Student: The target is a glycine N-acyltransferase-like protein from Panagrolaimus.

Target sequence: MSKEQQTQLLNECGNGINLPEGYFFDDISSQSDMDVIIDTWKYGDKSEMKIIEAYIKNMPFSMIRESATEKPVSFEHSDNRGCLAHLFTLEQHRNKGLGSAVEKTICFKLIKNKIIPFKFIEISNSEVLESTLRSKYWTLWENSNGPVCHDWVRAEDKIIA

Starting minibinder: RRRRTMRQSAVPNPNLVEIAKNFLDKAKKGGYKDIKLKSLVVVKDDDEGEKELEELVNDLLDIADEYNVDLEISIIRP

Here is the predicted structure of the unmutated complex.
């Protein structure tokens, strides 16, 4: 997210983000909330499940509840880098702008904490990539060969060249 | 050699080490276990970049050892 995009998001979201009727932003207030969020991490690395609670509790986080049930229905968290992770909306609550609203909110919180929001998108996920390219808040990082990709390593041993 | 790592414009958050230490301190005080330190490094795709990467990885491993956590690094070669 560029400096100009950060400024724009602060200006547009500074007075709050409107939600559809029947939804509201809220903080995690119980283990039941955490369990709902973790249960949506069905196909992730099992080692990541134990870490997610630490990120949610100790980094900026965004969550929307349904008023009728007071249950979490849309959420996103940040890892320790400010990297957005696990943007998720329960299927029956999709296509109402809830996912966009939670992402703007966590970005606002990150920027307020002097943390630049960023995210990785799988290059095979054309729907999420196209949605991100339509956003005024995101810039795809590219070079002459196309989108800039990343490698990752688990450094349990030192990497020596 | 000039210290260009961690401060160069290619890093999304120029204070990533400070952010990471703040997170690790809070998480340890909260009693969280199985914490992973995630980092991001941006280096040139050449011999100088690979040498810089080795230095950065070794510095990050020292922080991970200090906090007794696992380390994961995302590497970008523009």
């Amino acid at each position: 997210m560029s400096k100009e995009q950060q400024t724009q998001l602060l200006n547009e979201c500074g007075n709050g983000i409107n939600l559809p009727e029947g939804y509201f932003f809220d903080d995690i207030s119980s283990q039941s909330d955490m369990d709902v969020i973790i249960d949506t991490w069905k196909y992730g690395d099992k080692s990541e499940m134990k870490i997610i609670e630490a990120y949610i509790k100790n980094m900026p986080f965004s969550m929307i509840r349904e008023s009728a049930t007071e249950k979490p229905v849309s959420f996103e968290h940040s890892d320790n880098r400010g990297c957005l992770a696990h943007l998720f909306t329960l299927e029956q609550h999709r296509n109402k702008g809830l996912g966009s609203a939670v992402e703007k909110t966590i970005c606002f919180k990150l920027i307020k904490n002097k943390i630049i929001p960023f995210k990785f998108i799988e290059i095979s996920n054309s729907e999420v990539l196209e949605s991100t390219l339509r956003s005024k808040y995101w810039t795809l990082w590219e070079n002459s060969n196309g989108p800039v990709c990343h490698d990752w390593v688990r450094a349990e041993d030192k990497i020596i060249a | 050699r000039r210290r260009r790592t961690m401060r160069q414009s290619a890093v999304p958050n120029p204070n990533l080490v400070e952010i990471a230490k703040n997170f690790l301190d809070k998480a340890k005080k909260g009693g969280y276990k199985d914490i992973k330190l995630k980092s991001l490094v941006v280096v040139k795709d050449d011999d100088e970049g690979e040498k810089e990467l080795e230095e950065l990885v070794n510095d990050l491993l020292d922080i991970a050892d200090e906090y007794n956590v696992d380390l994961e690094i995302s590497i970008i070669r523009p």

Tutor: All structures and binding changes here are computed predictions, with none measured in the lab.

Student: The binder's Ala27, in its first helix, grazes the target's Asn58. Would A27L be a gain or a loss for binding?

Tutor: A predicted loss, so the starting sequence remains the working design. The variant has no reliable placement on the target. Leucine may be too bulky here.

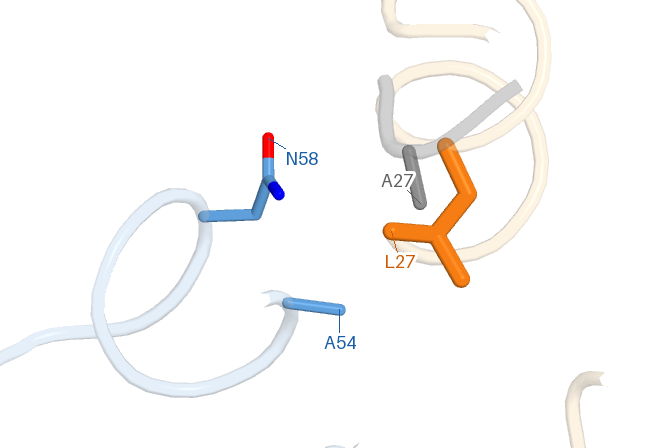
A27L near the target's Ala54 and Asn58, with the old side chain gray, the new one orange and target residues blue. Dashes in these pictures mark polar contacts in a single prediction; the text follows the consensus of the predictions, so the two can differ.

Student: Binder Asn13 hydrogen-bonds to the target backbone at Arg81 and Ile116 and rests against Ile115 and Ile116, while binder Leu61 brushes target Ala155. Does N13R+L61I reduce binding?

Tutor: Yes, it is predicted to. Neither new residue keeps a consistent contact, and the binder shifts. Losing asparagine's short polar anchor is a plausible cause, though the mutations are not separated.

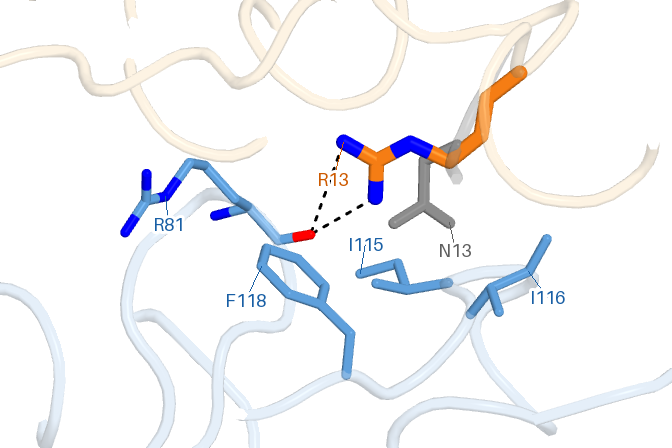
N13R beside target Arg81, Ile115 and Ile116.

Student: Binder Arg7 has no stable partner. Binder Lys36 forms a salt bridge with target Glu48, touches Ile51, bonds to Tyr55 through backbone and lies near the positive Arg154. How does R7P+K36L change affinity?

Tutor: It probably raises the predicted affinity, and both mutations enter the working design. Pro7 meets target Ile121. Leu36 gives up the salt bridge, keeps Ile51 and Tyr55, and leans on Arg154. Relieving charge repulsion may help, but so may the proline.

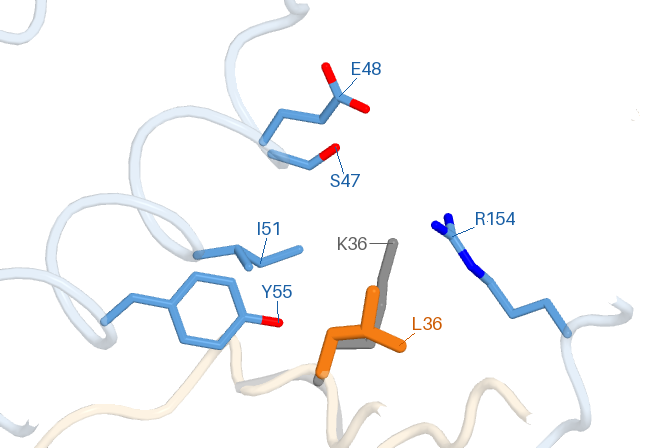
K36L among target Glu48, Ile51, Tyr55 and Arg154.

Student: Binder Arg1 skims target Asp151 and Trp152, and binder Phe23 nestles against Tyr55, Asn58, Met59 and Asn80. Does R1K+F23M compromise recognition?

Tutor: Yes, modelled recognition suffers. Lys1 finds no lasting partner, while Met23 keeps phenylalanine's neighbours. The binder's third strand loses backbone bonds to target Val153 and Ala155, which the local contacts don't explain.

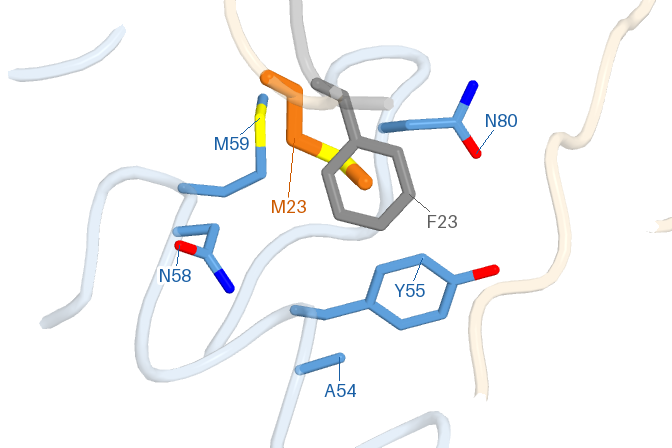
F23M against target Tyr55, Asn58, Met59 and Asn80.

Student: Binder Phe23 occupies that same patch, and Leu36 touches target Ile51, Tyr55 and Arg154. Would F23Q+L36S be a gain or a loss?

Tutor: A large predicted loss, with no dependable binding arrangement. Both mutations swap hydrophobic side chains for polar ones, likely weakening the packing around the target's Ile51 and Tyr55.

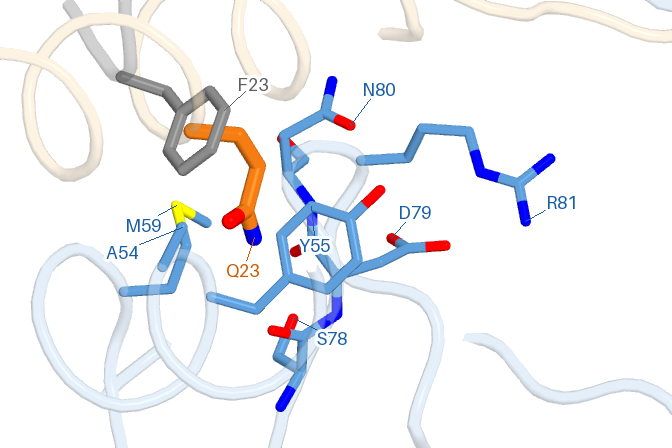
F23Q overlaid on the earlier pose, near target Tyr55, Met59 and Asn80.

Student: Binder Lys38 lies against target Asp79 and the like-charged Arg81, with a backbone bond to Asn80. Binder Leu40 touches target Phe118. Does K38Y+L40K reduce binding?

Tutor: Yes, computed binding falls. Tyr38 only grazes Arg81, Lys40 has no regular partner, and binder Leu36 loses Ile51 and Tyr55. Removing a repulsion apparently cannot make up for the lost packing.

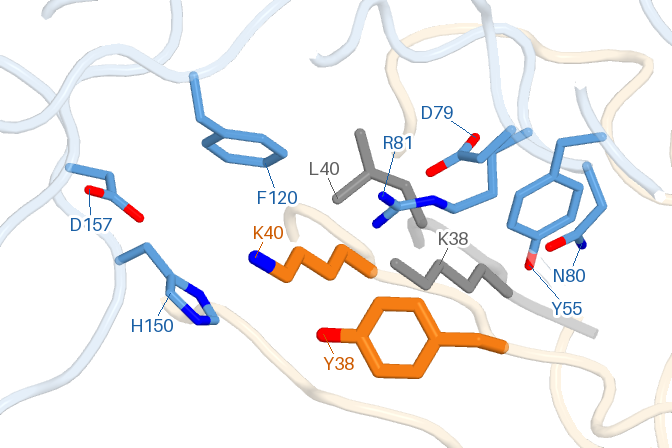
K38Y+L40K near target Asp79, Arg81 and Phe120.

Student: Binder Ile76, on the third strand, sits against target Trp141 and His150. How does I76L change affinity?

Tutor: Predicted affinity is about the same, and the working design keeps isoleucine. Leucine holds both contacts and reaches target Val148, suggesting either hydrophobic shape fits.

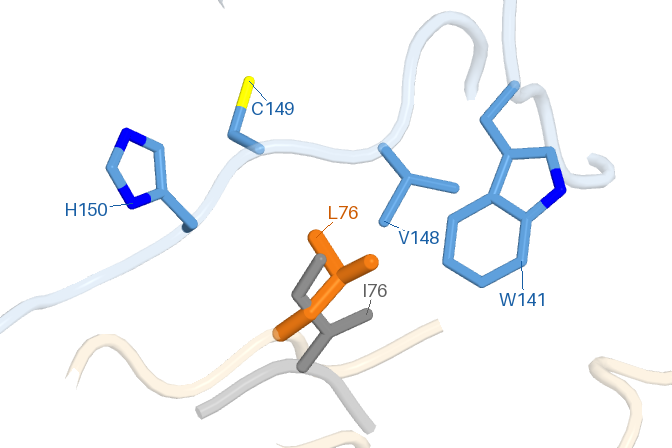
I76L beside target Trp141, Val148 and His150.

Student: Binder Asp65, in the second helix, makes no persistent target contact. Does D65R compromise recognition?

Tutor: No, predicted recognition is essentially unaffected, and the mutation is not kept. Arginine finds no partner either, which probably explains why reversing the charge matters so little.

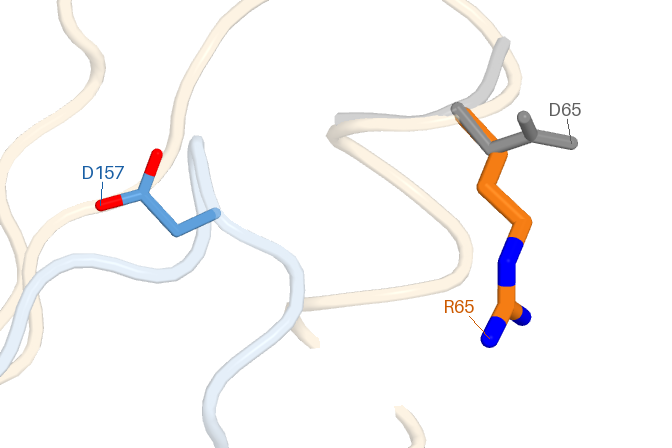
D65R with target Asp157.

Student: Binder Ser74, on the third strand, hydrogen-bonds to target Arg81. Would S74E be a gain or a loss?

Tutor: A predicted gain, and it joins the working design. Glutamate forms a salt bridge with Arg81 and a hydrogen bond to His150, so a longer, negative side chain seems to suit this spot. Binder Arg3 also gains backbone pairing with target Ile123.

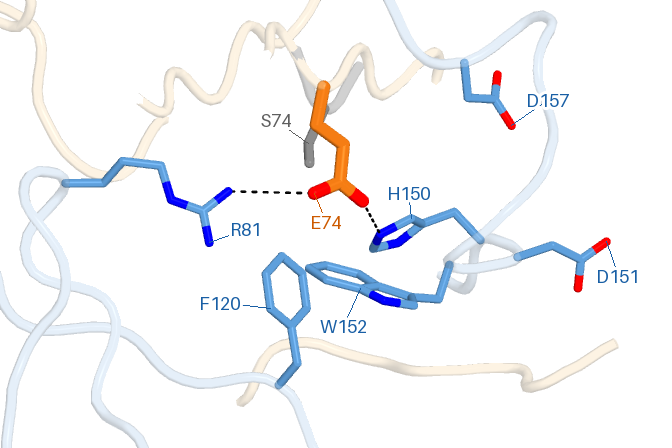
S74E near target Arg81 and His150.

Student: The binder's terminal Pro78 rests on target Trp141. Does P78I reduce binding?

Tutor: Yes, in the prediction. Isoleucine still touches Trp141, but binder Arg2 and Leu71 lose backbone bonds to target Trp152 and Ala161. Why is unclear from the local contact.

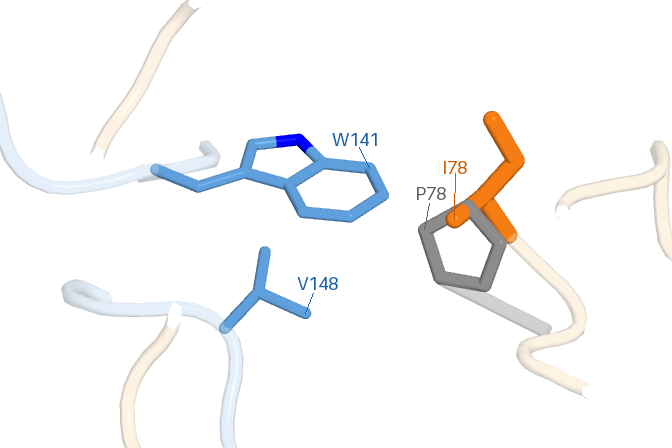
P78I beside target Trp141 and Val148.

Student: Binder Asn13 bonds to the target backbone at Arg81 and Ile116, and binder Val42 touches Trp141. How does N13L+V42F change affinity?

Tutor: Predicted affinity drops sharply, and no trustworthy pose emerges. Leucine's side chain cannot make those hydrogen bonds, and phenylalanine may crowd Trp141. Either could be responsible.

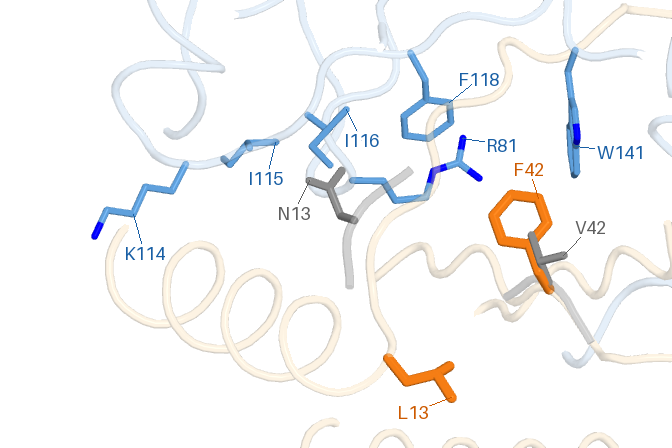
N13L+V42F overlaid on the earlier pose, near target Arg81, Ile116 and Trp141.

Student: Binder Arg4 pairs its backbone with target His150 and touches Phe120, Glu122 and Trp152. Binder Thr5 bonds to the backbone of Ile121 and Val148 and touches Leu140. Does R4L+T5S compromise recognition?

Tutor: Yes, predicted recognition worsens. Leu4 enters a hydrophobic pocket formed by target Ile123, Leu129, Leu140 and Cys149, and Ser5 moves to Phe120 and Trp141. The segment slips along the target, and binder Arg2 loses its salt bridge with Glu122. The new packing apparently fails to repay the rearrangement.

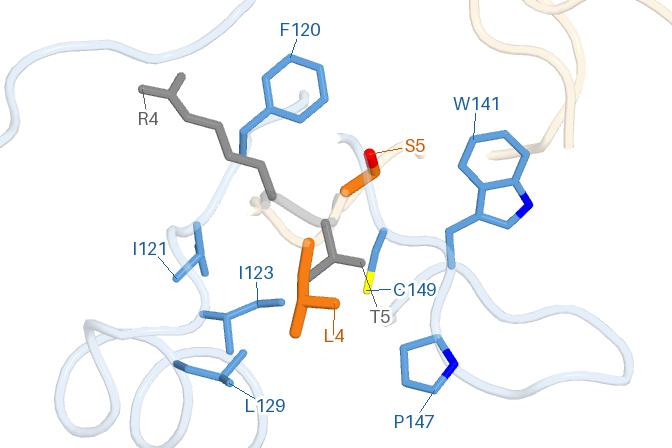
R4L+T5S among target Phe120, Ile123, Leu129 and Trp141.

Student: Binder Arg3, in the first strand, pairs its backbone with target Ile123 and touches Cys149. Would R3F be a gain or a loss?

Tutor: A predicted gain, carried into the working design. Phe3 pairs with target Ile121 and settles among Ile123, Leu129, Leu140, Pro147, Val148 and Cys149. The strand slips here too, and Arg2 again loses Glu122, but an aromatic ring may fill the pocket well enough to compensate.

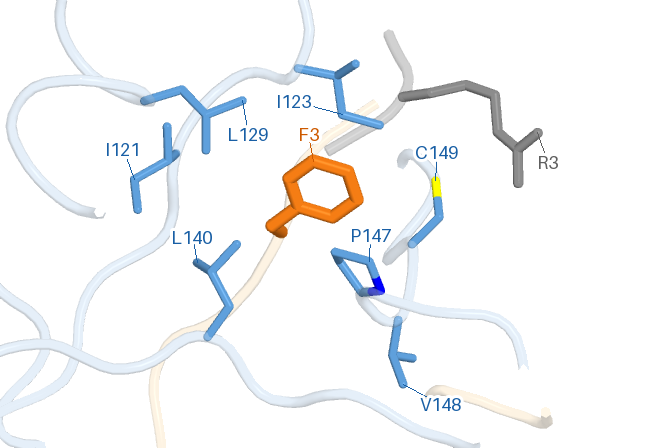
R3F near target Ile123, Leu129, Leu140 and Cys149, with the old binder overlaid on the new pose.

Student: Binder Tyr32 lies along the target helix at Ala54, Lys57 and Asn58, and binder Leu36 contacts Ile51 and Tyr55. Does Y32D+L36Y reduce binding?

Tutor: Yes, the predicted reduction is large. Asp32 keeps Ala54, forms a salt bridge with Lys57 and hydrogen-bonds to Asn58. Tyr36 keeps Ile51 but loses the backbone bond to Tyr55. Polar contacts may not replace the ring at 32, or tyrosine may be too big at 36.

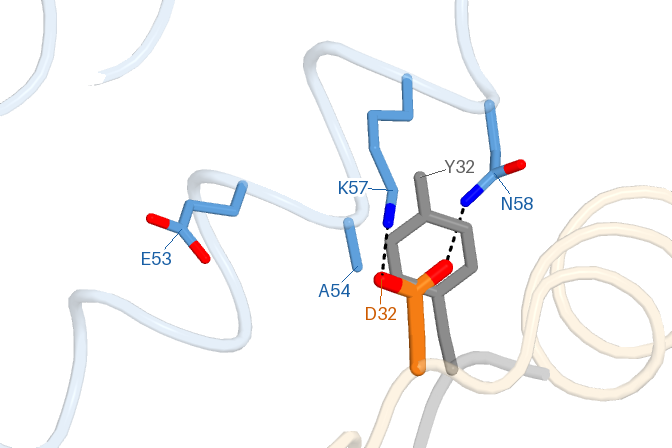
Y32D beside target Ala54, Lys57 and Asn58.

Student: Binder Thr5 now hydrogen-bonds to the target backbone at Lys119 and touches Trp138, while binder Asp34 touches Lys50. How does T5A+D34E change affinity?

Tutor: It probably lowers the predicted affinity. Glu34 keeps Lys50 and adds a hydrogen bond to target Ser47, but Ala5 only brushes Lys119 and Ile121. Binder Phe3 loses Leu140 and Val148, hinting at a loosened strand.

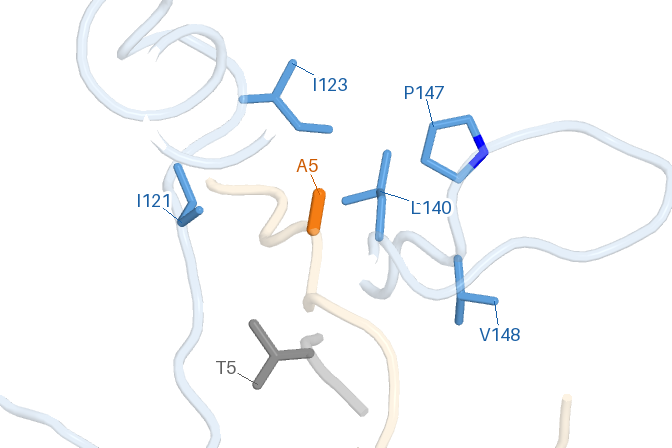
T5A near target Ile121 and Leu140, with the old binder overlaid on the new pose.

Student: Starting again from Thr5 against target Lys119 and Trp138, does T5A alone compromise recognition?

Tutor: Yes, modelled recognition declines even without D34E. Ala5 touches target Leu140 instead, and binder Met6 loses backbone bonds to Met1 and Thr139. Threonine's hydroxyl and branched shape may together hold this segment in place.

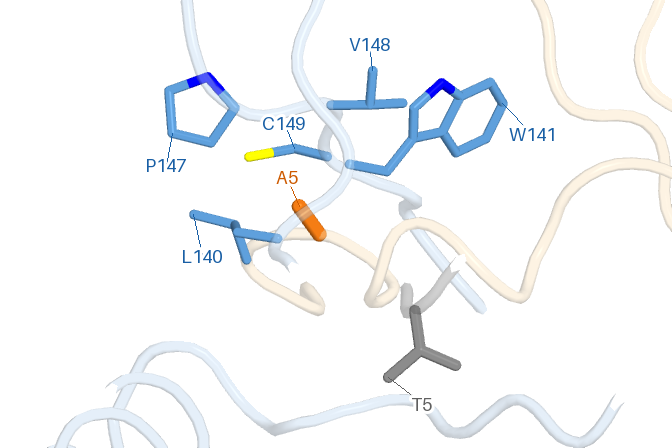
T5A near target Leu140 and Trp141, with the old binder overlaid on the new pose.

Student: Binder Pro7 now touches target Ile116, and binder Glu72 forms a salt bridge with Lys158. Would P7L+E72Q be a gain or a loss?

Tutor: A predicted loss. Leu7 moves to target Met1, Trp138 and Thr139, while the neutral Gln72 has no consistent partner. The lost charge pair or a more flexible loop could account for it.

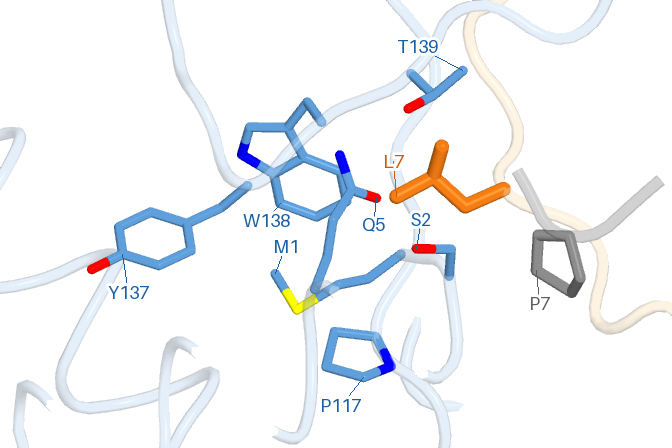
P7L near target Met1, Trp138 and Thr139.

Student: Which design comes out best overall?

Tutor: The one carrying R3F+R7P+K36L+S74E. It is predicted to bind far better than the start, with a confidently modelled interface.

Its sequence: RRFRTMPQSAVPNPNLVEIAKNFLDKAKKGGYKDILLKSLVVVKDDDEGEKELEELVNDLLDIADEYNVDLEIEIIRP

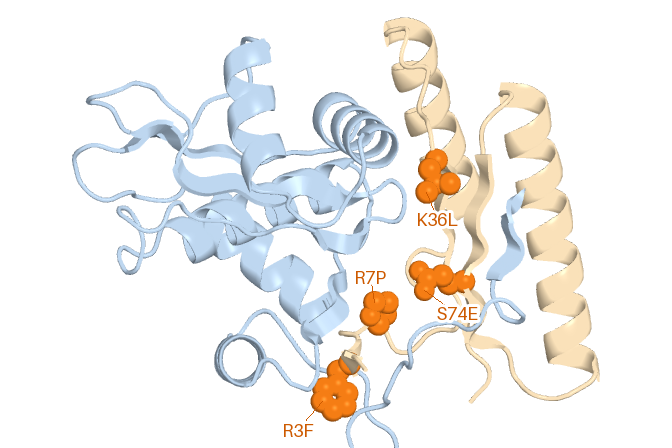
The final complex, with the target pale blue, the binder pale orange and mutated side chains as orange spheres.

Student: What does this target want from a binder?

Tutor: The predictions favor binder strands that pair with the target backbone, supported by well-fitted side chains. The clearest evidence is for phenylalanine at binder position 3, in the pocket around target Leu129 and Leu140, threonine at 5 beside Lys119, and glutamate at 74 facing Arg81. Small Ala27 and terminal Pro78 also fare better than their replacements.

Paired mutations give weaker support to the binder's Pro7, to Asn13 as a polar anchor, to aromatic Phe23 and Tyr32 with medium-sized Leu36 along the target helix, and to acidic Glu72 opposite target Lys158. Position 76 accepts isoleucine or leucine, and 65 tolerates either charge.

The predictions argue against adding bulk at 27, trimming Thr5 to alanine, or trading hydrophobic packing for polar groups at 23, 32, 36 and 40, even when a new salt bridge appears.